A binder at this site faces a chemically mixed surface, where acidic side chains and exposed backbone groups lie beside aromatic rings and prolines. It has to cover the nonpolar patches while replacing the hydrogen bonds that the polar groups would otherwise make with water. The target is a septum formation-related domain-containing protein from Microbacteriaceae, possibly a single domain of it, and the binder is a 79-residue minibinder. All structures and binding outcomes here are computed predictions, and none has been measured.

Target sequence: MSSRSIRLVAAPILAAALAFSMSSCSVLDSVFGTPSAPVRDSQTGEITEGNDKADVFALRVGDCMNESTGSTEVSSVPTVPCAEAHDEEIYHSFMMKDGDFPGDSAITAESEKVCTPEFESFIGISYDESTLDWYPFTPTAGSWGEGDREVLCVAWDPAGKVTGSLKGAAR

Starting binder: VTVYNLVAAAIITMMLEILAIMLAEVQRRRREAEEEGEEGEEIEELKEMARELKSRIRRLKVRRRLVMANPDDPDLLLQ

Predicted complex (target, then binder):
Amino acid sequence: MSSRSIRLVAAPILAAALAFSMSSCSVLDSVFGTPSAPVRDSQTGEITEGNDKADVFALRVGDCMNESTGSTEVSSVPTVPCAEAHDEEIYHSFMMKDGDFPGDSAITAESEKVCTPEFESFIGISYDESTLDWYPFTPTAGSWGEGDREVLCVAWDPAGKVTGSLKGAAR
Amino acid sequence: VTVYNLVAAAIITMMLEILAIMLAEVQRRRREAEEEGEEGEEIEELKEMARELKSRIRRLKVRRRLVMANPDDPDLLLQ
């Protein structure tokens, strides 16, 4: 009673308006219940606000994010400004060759071929000397069928969260 | 996302935590050996262990994302 009555104070007993207002909020969530684009500085492109459900396809090199272990969506990730504590940083992006889905093994092999030397350039020391690691975000058979060809190289620190970019960390 | 996928992702997350602890210990032992001026075979064995742990961690991180992307593929749980 009270919650519905409060909303109808200015125009009492507009159940259609209340339902319309609730439907408008629910419709926006239902119609656009997809991950949103990150909020970025217009001049630098850097993420300025955390977003628990940033669209994976809107990620850019240099973005920072946290691991999502309880997410119900695989197309979103929790992004944060790199100045805040984070688990992961995107350091490189490349496109797989167009064609039939090459299979997970072939994508893994290509990711290692590209991401390892790019990691060494990014971190500033050889992969074998570094305490840091990387892994790829890869196309799936499903996303490949929709045109996805992008591999993201993601750096992370096994010792825990970091603040700031890992670029040039040389560790 | 099914219950199987959530359970699989949770199991993989626990495995990843264990592997990260093991990797940190291997890296600590390697750094200590390098600081003490030990050379050759011991340091190379520790580097190889670290490479293997990193490779296993990478494969599990990729698998966790694939499990969540393919909710009805039970074979992903056994690889």
């Amino acid at each position: 009673m009270s919650s519905r009555s409060i909303r109808l104070v200015a125009a009492p007993i507009l159940a259609a308006a209340l339902a319309f207002s609730m439907s408008s909020c629910s419709v926006l969530d239902s119609v656009f219940g997809t991950p949103s684009a990150p909020v970025r500085d217009s001049q630098t492109g850097e993420i300025t606000e955390g977003n628990d459900k940033a669209d994976v396809f809107a990620l850019r090199v240099g973005d920072c994010m946290n691991e999502s272990t309880g997410s119900t969506e695989v197309s979103s990730v929790p992004t944060v400004p790199c100045a805040e504590a984070h688990d992961e940083e995107i350091y490189h992006s490349f496109m797989m060759k167009d064609g039939d889905f090459p299979g997970d093994s072939a994508i893994t092999a290509e990711s290692e071929k590209v991401c390892t030397p790019e990691f060494e350039s990014f971190i500033g020391i050889s992969y074998d000397e570094s305490t840091l690691d990387w892994y790829p975000f890869t196309p799936t058979a499903g996303s490949w069928g929709e045109g996805d060809r992008e591999v993201l190289c993601v750096a992370w620190d096994p010792a825990g969260k970091v603040t700031g970019s890992l670029k040039g960390a040389a560790r | 996302v099914t219950v199987y996928n959530l359970v699989a992702a949770a199991i993989i997350t626990m495995m990843l935590e264990i592997l990260a602890i093991m990797l940190a210990e291997v890296q600590r032992r390697r750094r200590e050996a390098e600081e003490e001026g030990e050379e050759g075979e011991e340091i190379e064995e520790l580097k190889e262990m670290a490479r293997e742990l990193k490779s296993r961690i990478r494969r599990l991180k990729v698998r966790r994302r694939l499990v969540m992307a393919n909710p009805d593929d039970p074979d992903l749980l056994l690889q």

The binder meets the target with two helices. The first touches target Thr131 and Pro158, while the second runs from target Asp128 and Glu129, across Tyr135, Pro136 and Trp156, to Asp104 and Thr140. Each variant is made from the best design so far, the incumbent, and compared with it. Replacements always refer to binder residues.

Ile57 to Leu with Lys61 to Ala gives a far poorer predicted binder. In the incumbent both residues lie against target Trp156, and Lys61 also contacts Tyr135 and forms a salt bridge with Glu67. Alanine has neither the reach nor the charge for that role, a plausible cause, although the leucine may contribute. The variant cannot be placed reliably on the target.

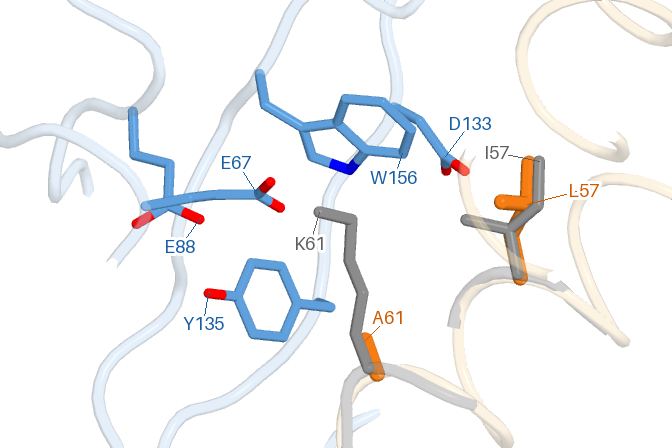
Lys61 to Ala and Ile57 to Leu, overlaid on the earlier pose near target Glu67, Tyr135 and Trp156, with old side chains gray, new ones orange and target residues blue. These views use one predicted model apiece and draw its polar contacts as dashes; the description keeps to bonds found in a majority of the models.

Ile57 to Val with Ala69 to Phe scores below the incumbent. Valine still reaches target Trp156, but phenylalanine finds no stable partner where alanine touched Thr140. The binder shifts, gaining contacts along its first helix while its Arg64 loses a salt bridge to target Glu67 and its Arg65 and Met68 lose packing. Either replacement could be responsible.

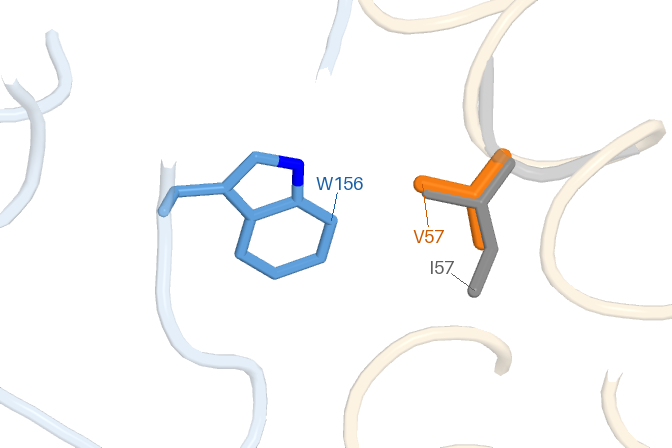
Ile57 to Val, shown with target Trp156.

Gln27 to Phe is predicted to destabilize the complex severely. The glutamine rests on target Thr131 in a polar loop, and with phenylalanine no dependable binding pose emerges. A bulky ring with no hydrogen-bonding group probably fits this loop poorly.

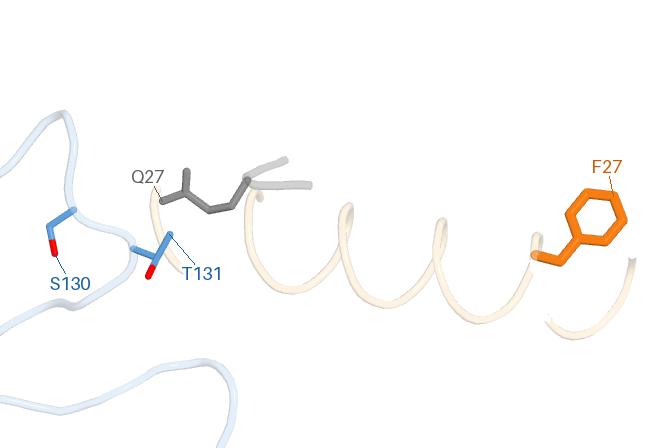
Gln27 to Phe, overlaid on the earlier pose beside target Ser130 and Thr131.

For Gln27 to Asn, the predicted effect is positive. Asparagine keeps the contact with target Thr131 and adds a hydrogen bond to its backbone. Being one methylene shorter, it appears to hold the amide at a better distance from the loop. Binder Ala20 also gains contact with target Trp156, while binder Met68 leaves Val74. This variant becomes the incumbent, and Asn27 is carried forward.

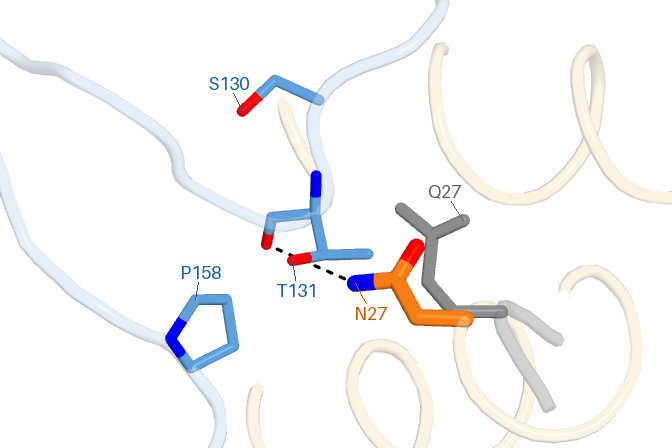
Gln27 to Asn, with target Ser130, Thr131 and Pro158.

Arg31 to Glu leaves predicted binding about the same. Arginine only grazes target Thr131, and glutamate settles against it. Neither forms a salt bridge with the target, which may explain why reversing the charge matters so little. Arg31 stays.

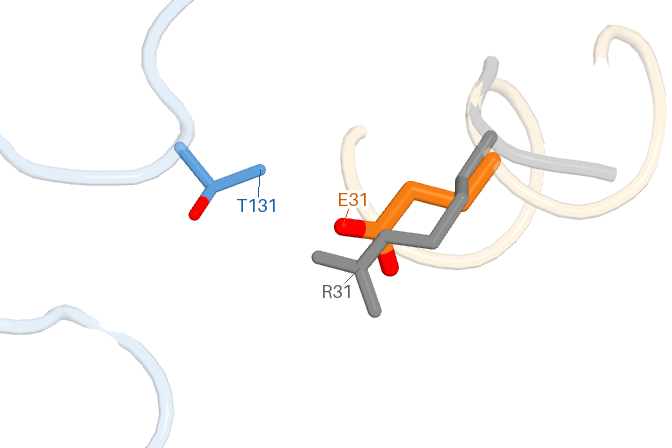
Arg31 to Glu, next to target Thr131.

Leu6 to Met scores level with the incumbent and is not kept. The leucine has a marginal contact with target Thr72, and methionine has no consistent contact at all, so there seems little to lose here. Binder Ala69 also loses contact with target Val74, at no evident cost.

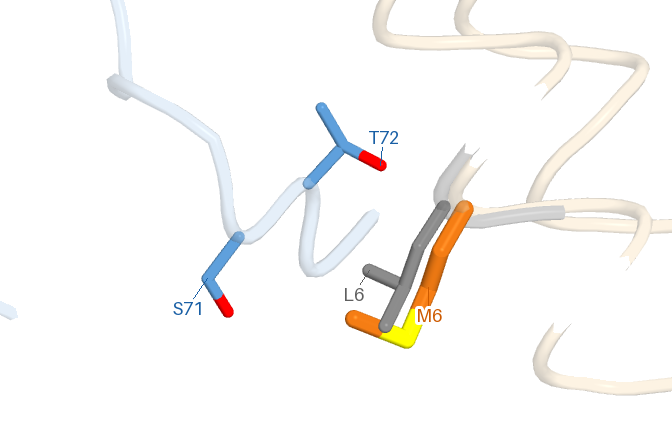
Leu6 to Met, near target Ser71 and Thr72.

Leu66 to Phe with Met68 to Leu yields a better predicted binder. Leu66 lay against target Asp104 and Thr140, whereas phenylalanine keeps Asp104 and trades Thr140 for Phe101, a suitable partner for an aromatic ring. Leu68 touches target Thr72, as methionine did. The pose shifts, so that binder Arg63 forms a salt bridge with Asp104, Val62 packs against that same aspartate, and Arg58 reaches Glu112. In exchange, Arg58 gives up a hydrogen bond to the target's Trp134 backbone, and Arg64 its bridge to Glu67. The aromatic contact is an attractive explanation, but neither replacement is tested alone. Both enter the new incumbent.

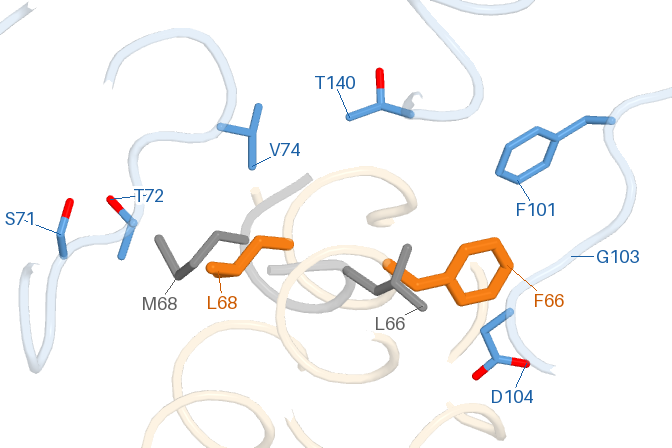
Leu66 to Phe and Met68 to Leu, with target Thr72, Phe101, Asp104 and Thr140.

Leu23 to Phe with Leu68 to Thr has a strongly negative predicted effect. The two leucines cover target Pro158 and Thr72, respectively, and the variant has no credible pose. Added bulk at the proline or reduced nonpolar surface at the threonine could each do harm, and this comparison cannot separate them.

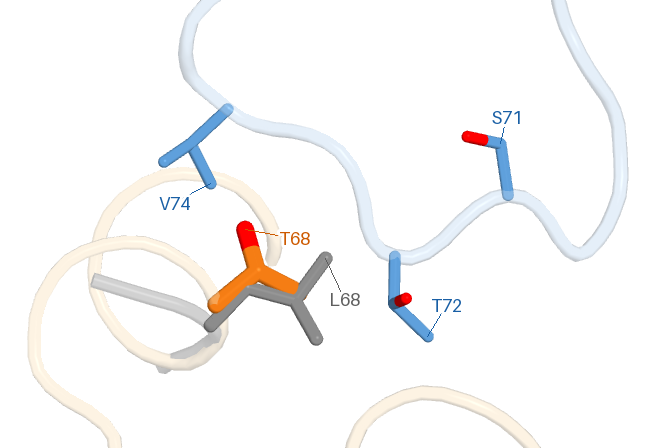
Leu68 to Thr, overlaid on the earlier pose near target Ser71, Thr72 and Val74.

Lys47 to Arg with Lys61 to Ile scores far below the incumbent. Arginine preserves the salt bridge to target Glu129. Isoleucine retains Tyr135 but loses both Trp156 and the bridge to Glu67, and binder Arg64 loses its hydrogen bond to the Ser71 backbone. Position 61 is the likelier cause, since lysine offers a long hydrocarbon stem for the rings and a charged tip for the acid, a combination that isoleucine and alanine both lack.

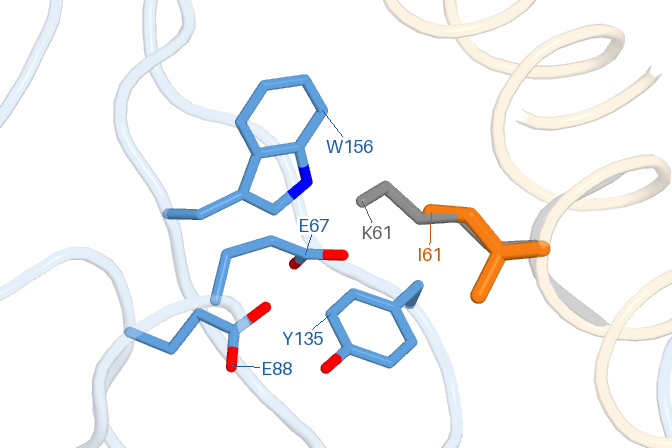
Lys61 to Ile, among target Glu67, Glu88, Tyr135 and Trp156.

With Lys47 to Arg and Ile57 to His, predicted binding is essentially unchanged. Arg47 now lies against target Asp128 instead of pairing with Glu129, and histidine takes over the contact with Trp156. Binder Lys61 leaves Trp156 but gains a salt bridge to Glu88. That Arg47 is tolerated here adds to the suspicion on Ile61 in the preceding variant. Neither replacement is retained.

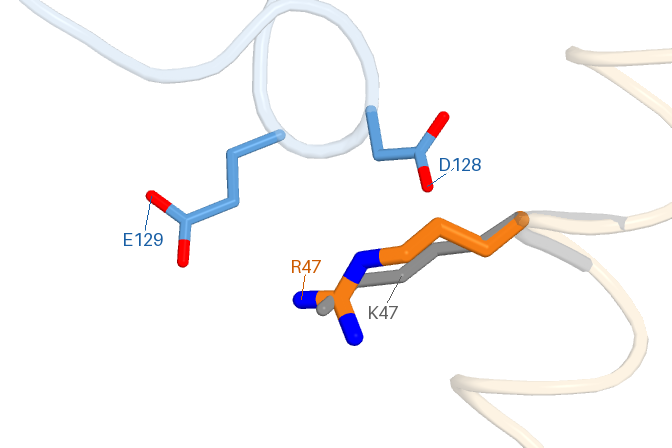
Lys47 to Arg, beside target Asp128 and Glu129.

Glu17 to Thr with Arg58 to Phe makes a much poorer predicted binder. Glu17 only brushes target Thr69, and threonine holds no lasting contact. Arg58, by contrast, bridges to target Glu112 and Asp133, hydrogen-bonds to Tyr127 and lies along Trp134, Tyr135 and Pro136. Phenylalanine keeps that packing and adds Thr108, but makes none of the polar interactions. The bridge from binder Arg63 to Asp104 also goes, although Arg64 regains Glu67. Losing the arginine's charge and hydrogen bonding probably dominates, but that replacement is not isolated.

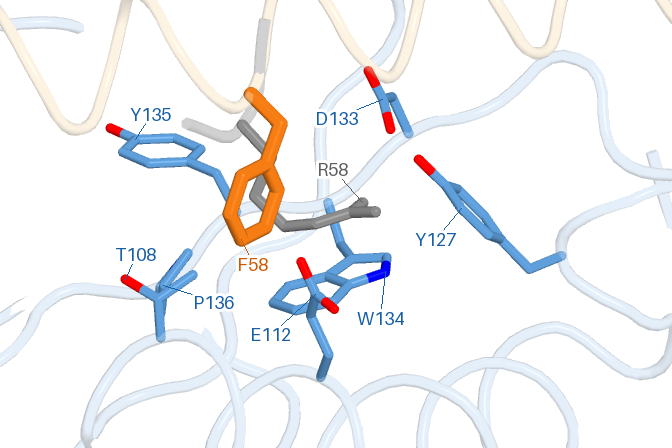
Arg58 to Phe, with target Glu112, Tyr127, Asp133, Trp134, Tyr135 and Pro136.

The predicted effect of Arg63 to Lys is neutral. Lysine maintains the salt bridge with target Asp104, suggesting that either positive side chain serves. The incumbent keeps its arginine.

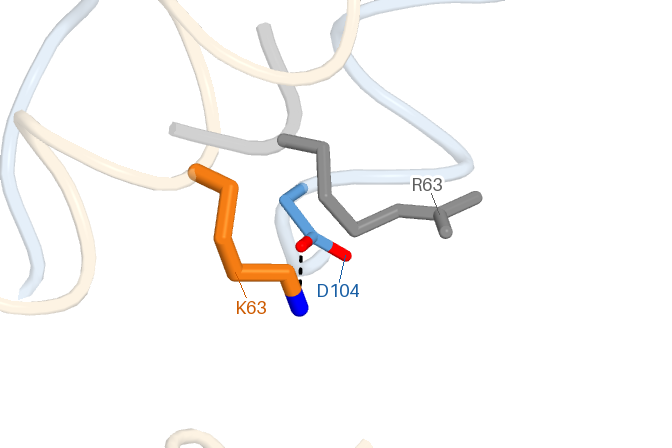
Arg63 to Lys, beside target Asp104.

Leu23 to Phe on its own is predicted to destabilize the complex greatly. Leucine's fit against target Pro158 gives way to a binder with no reliable placement, perhaps because the larger, rigid ring crowds the site. This replacement is therefore enough to account for the earlier result with Leu68 to Thr, whose own effect remains unknown.

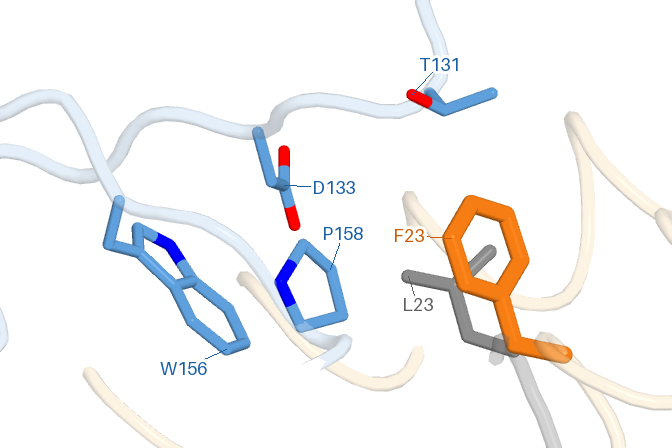
Leu23 to Phe, overlaid on the earlier pose near target Trp156 and Pro158.

Val62 to Leu is a poorer predicted binder than the incumbent. Valine nestles among target Asp104, Pro136 and Thr138, and leucine, despite its extra carbon, loses the proline. Binder Arg58 also loses packing against Glu112, and Arg64 exchanges its hydrogen bond to Ser71 for a bridge to Glu67. The space seems better matched to the compact valine.

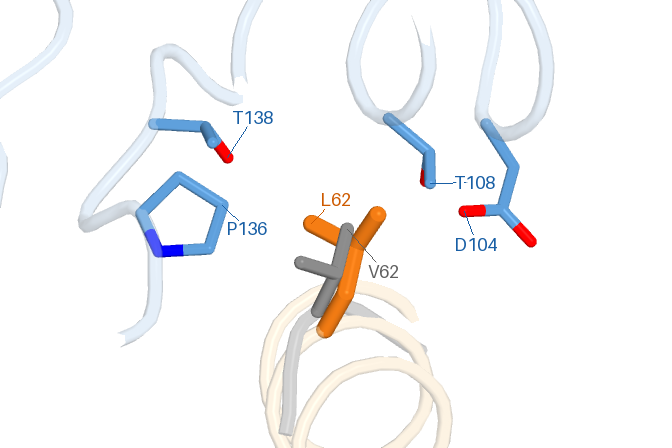
Val62 to Leu, among target Asp104, Thr108, Pro136 and Thr138.

Arg31 to Glu, now in the incumbent carrying Phe66 and Leu68, again makes no appreciable predicted difference. Glutamate firms up the faint contact with target Thr131, while binder Lys54 loses a hydrogen bond to the Tyr127 backbone. The replacement is not adopted.

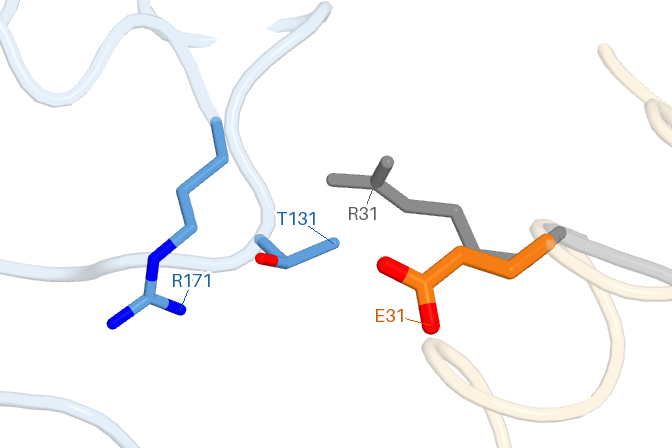
Arg31 to Glu, with target Thr131 and Arg171.

The best design overall carries Gln27 to Asn, Leu66 to Phe and Met68 to Leu. It is a far better predicted binder than the starting design, and its interface is modelled with confidence.

Final binder: VTVYNLVAAAIITMMLEILAIMLAEVNRRRREAEEEGEEGEEIEELKEMARELKSRIRRLKVRRRFVLANPDDPDLLLQ

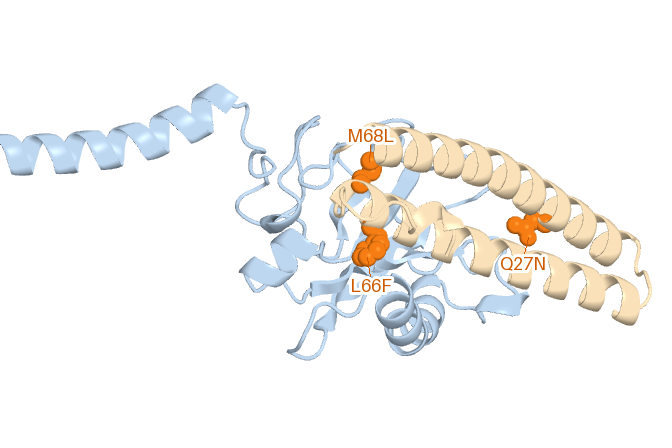
The whole final complex, with the target pale blue, the binder pale orange and the side chains that differ from the start as orange spheres.

The predictions favor a second helix that presents long, positively charged side chains to this target. Binder Arg58 and Lys61 appear central, each pairing with target acids while lying against aromatic residues, although both were replaced only alongside other changes. Position 63 can meet target Asp104 with either arginine or lysine. Binder Arg30, Arg51, Lys54 and Arg65 supply further salt bridges or backbone hydrogen bonds in the model, but their importance is untested.

Elsewhere the predictions favor a close match in size: asparagine at binder position 27 for the target's Thr131 backbone, leucine at 23 against Pro158, and valine at 62 against Pro136. Phe66, beside target Phe101, is favored together with Leu68. Positions 6 and 31 tolerate the alternatives tried, as do 47 and 57 when changed jointly to arginine and histidine. The predictions argue against phenylalanine at 23 or 27, leucine at 62 and, less directly, uncharged hydrophobic side chains at 58 or 61.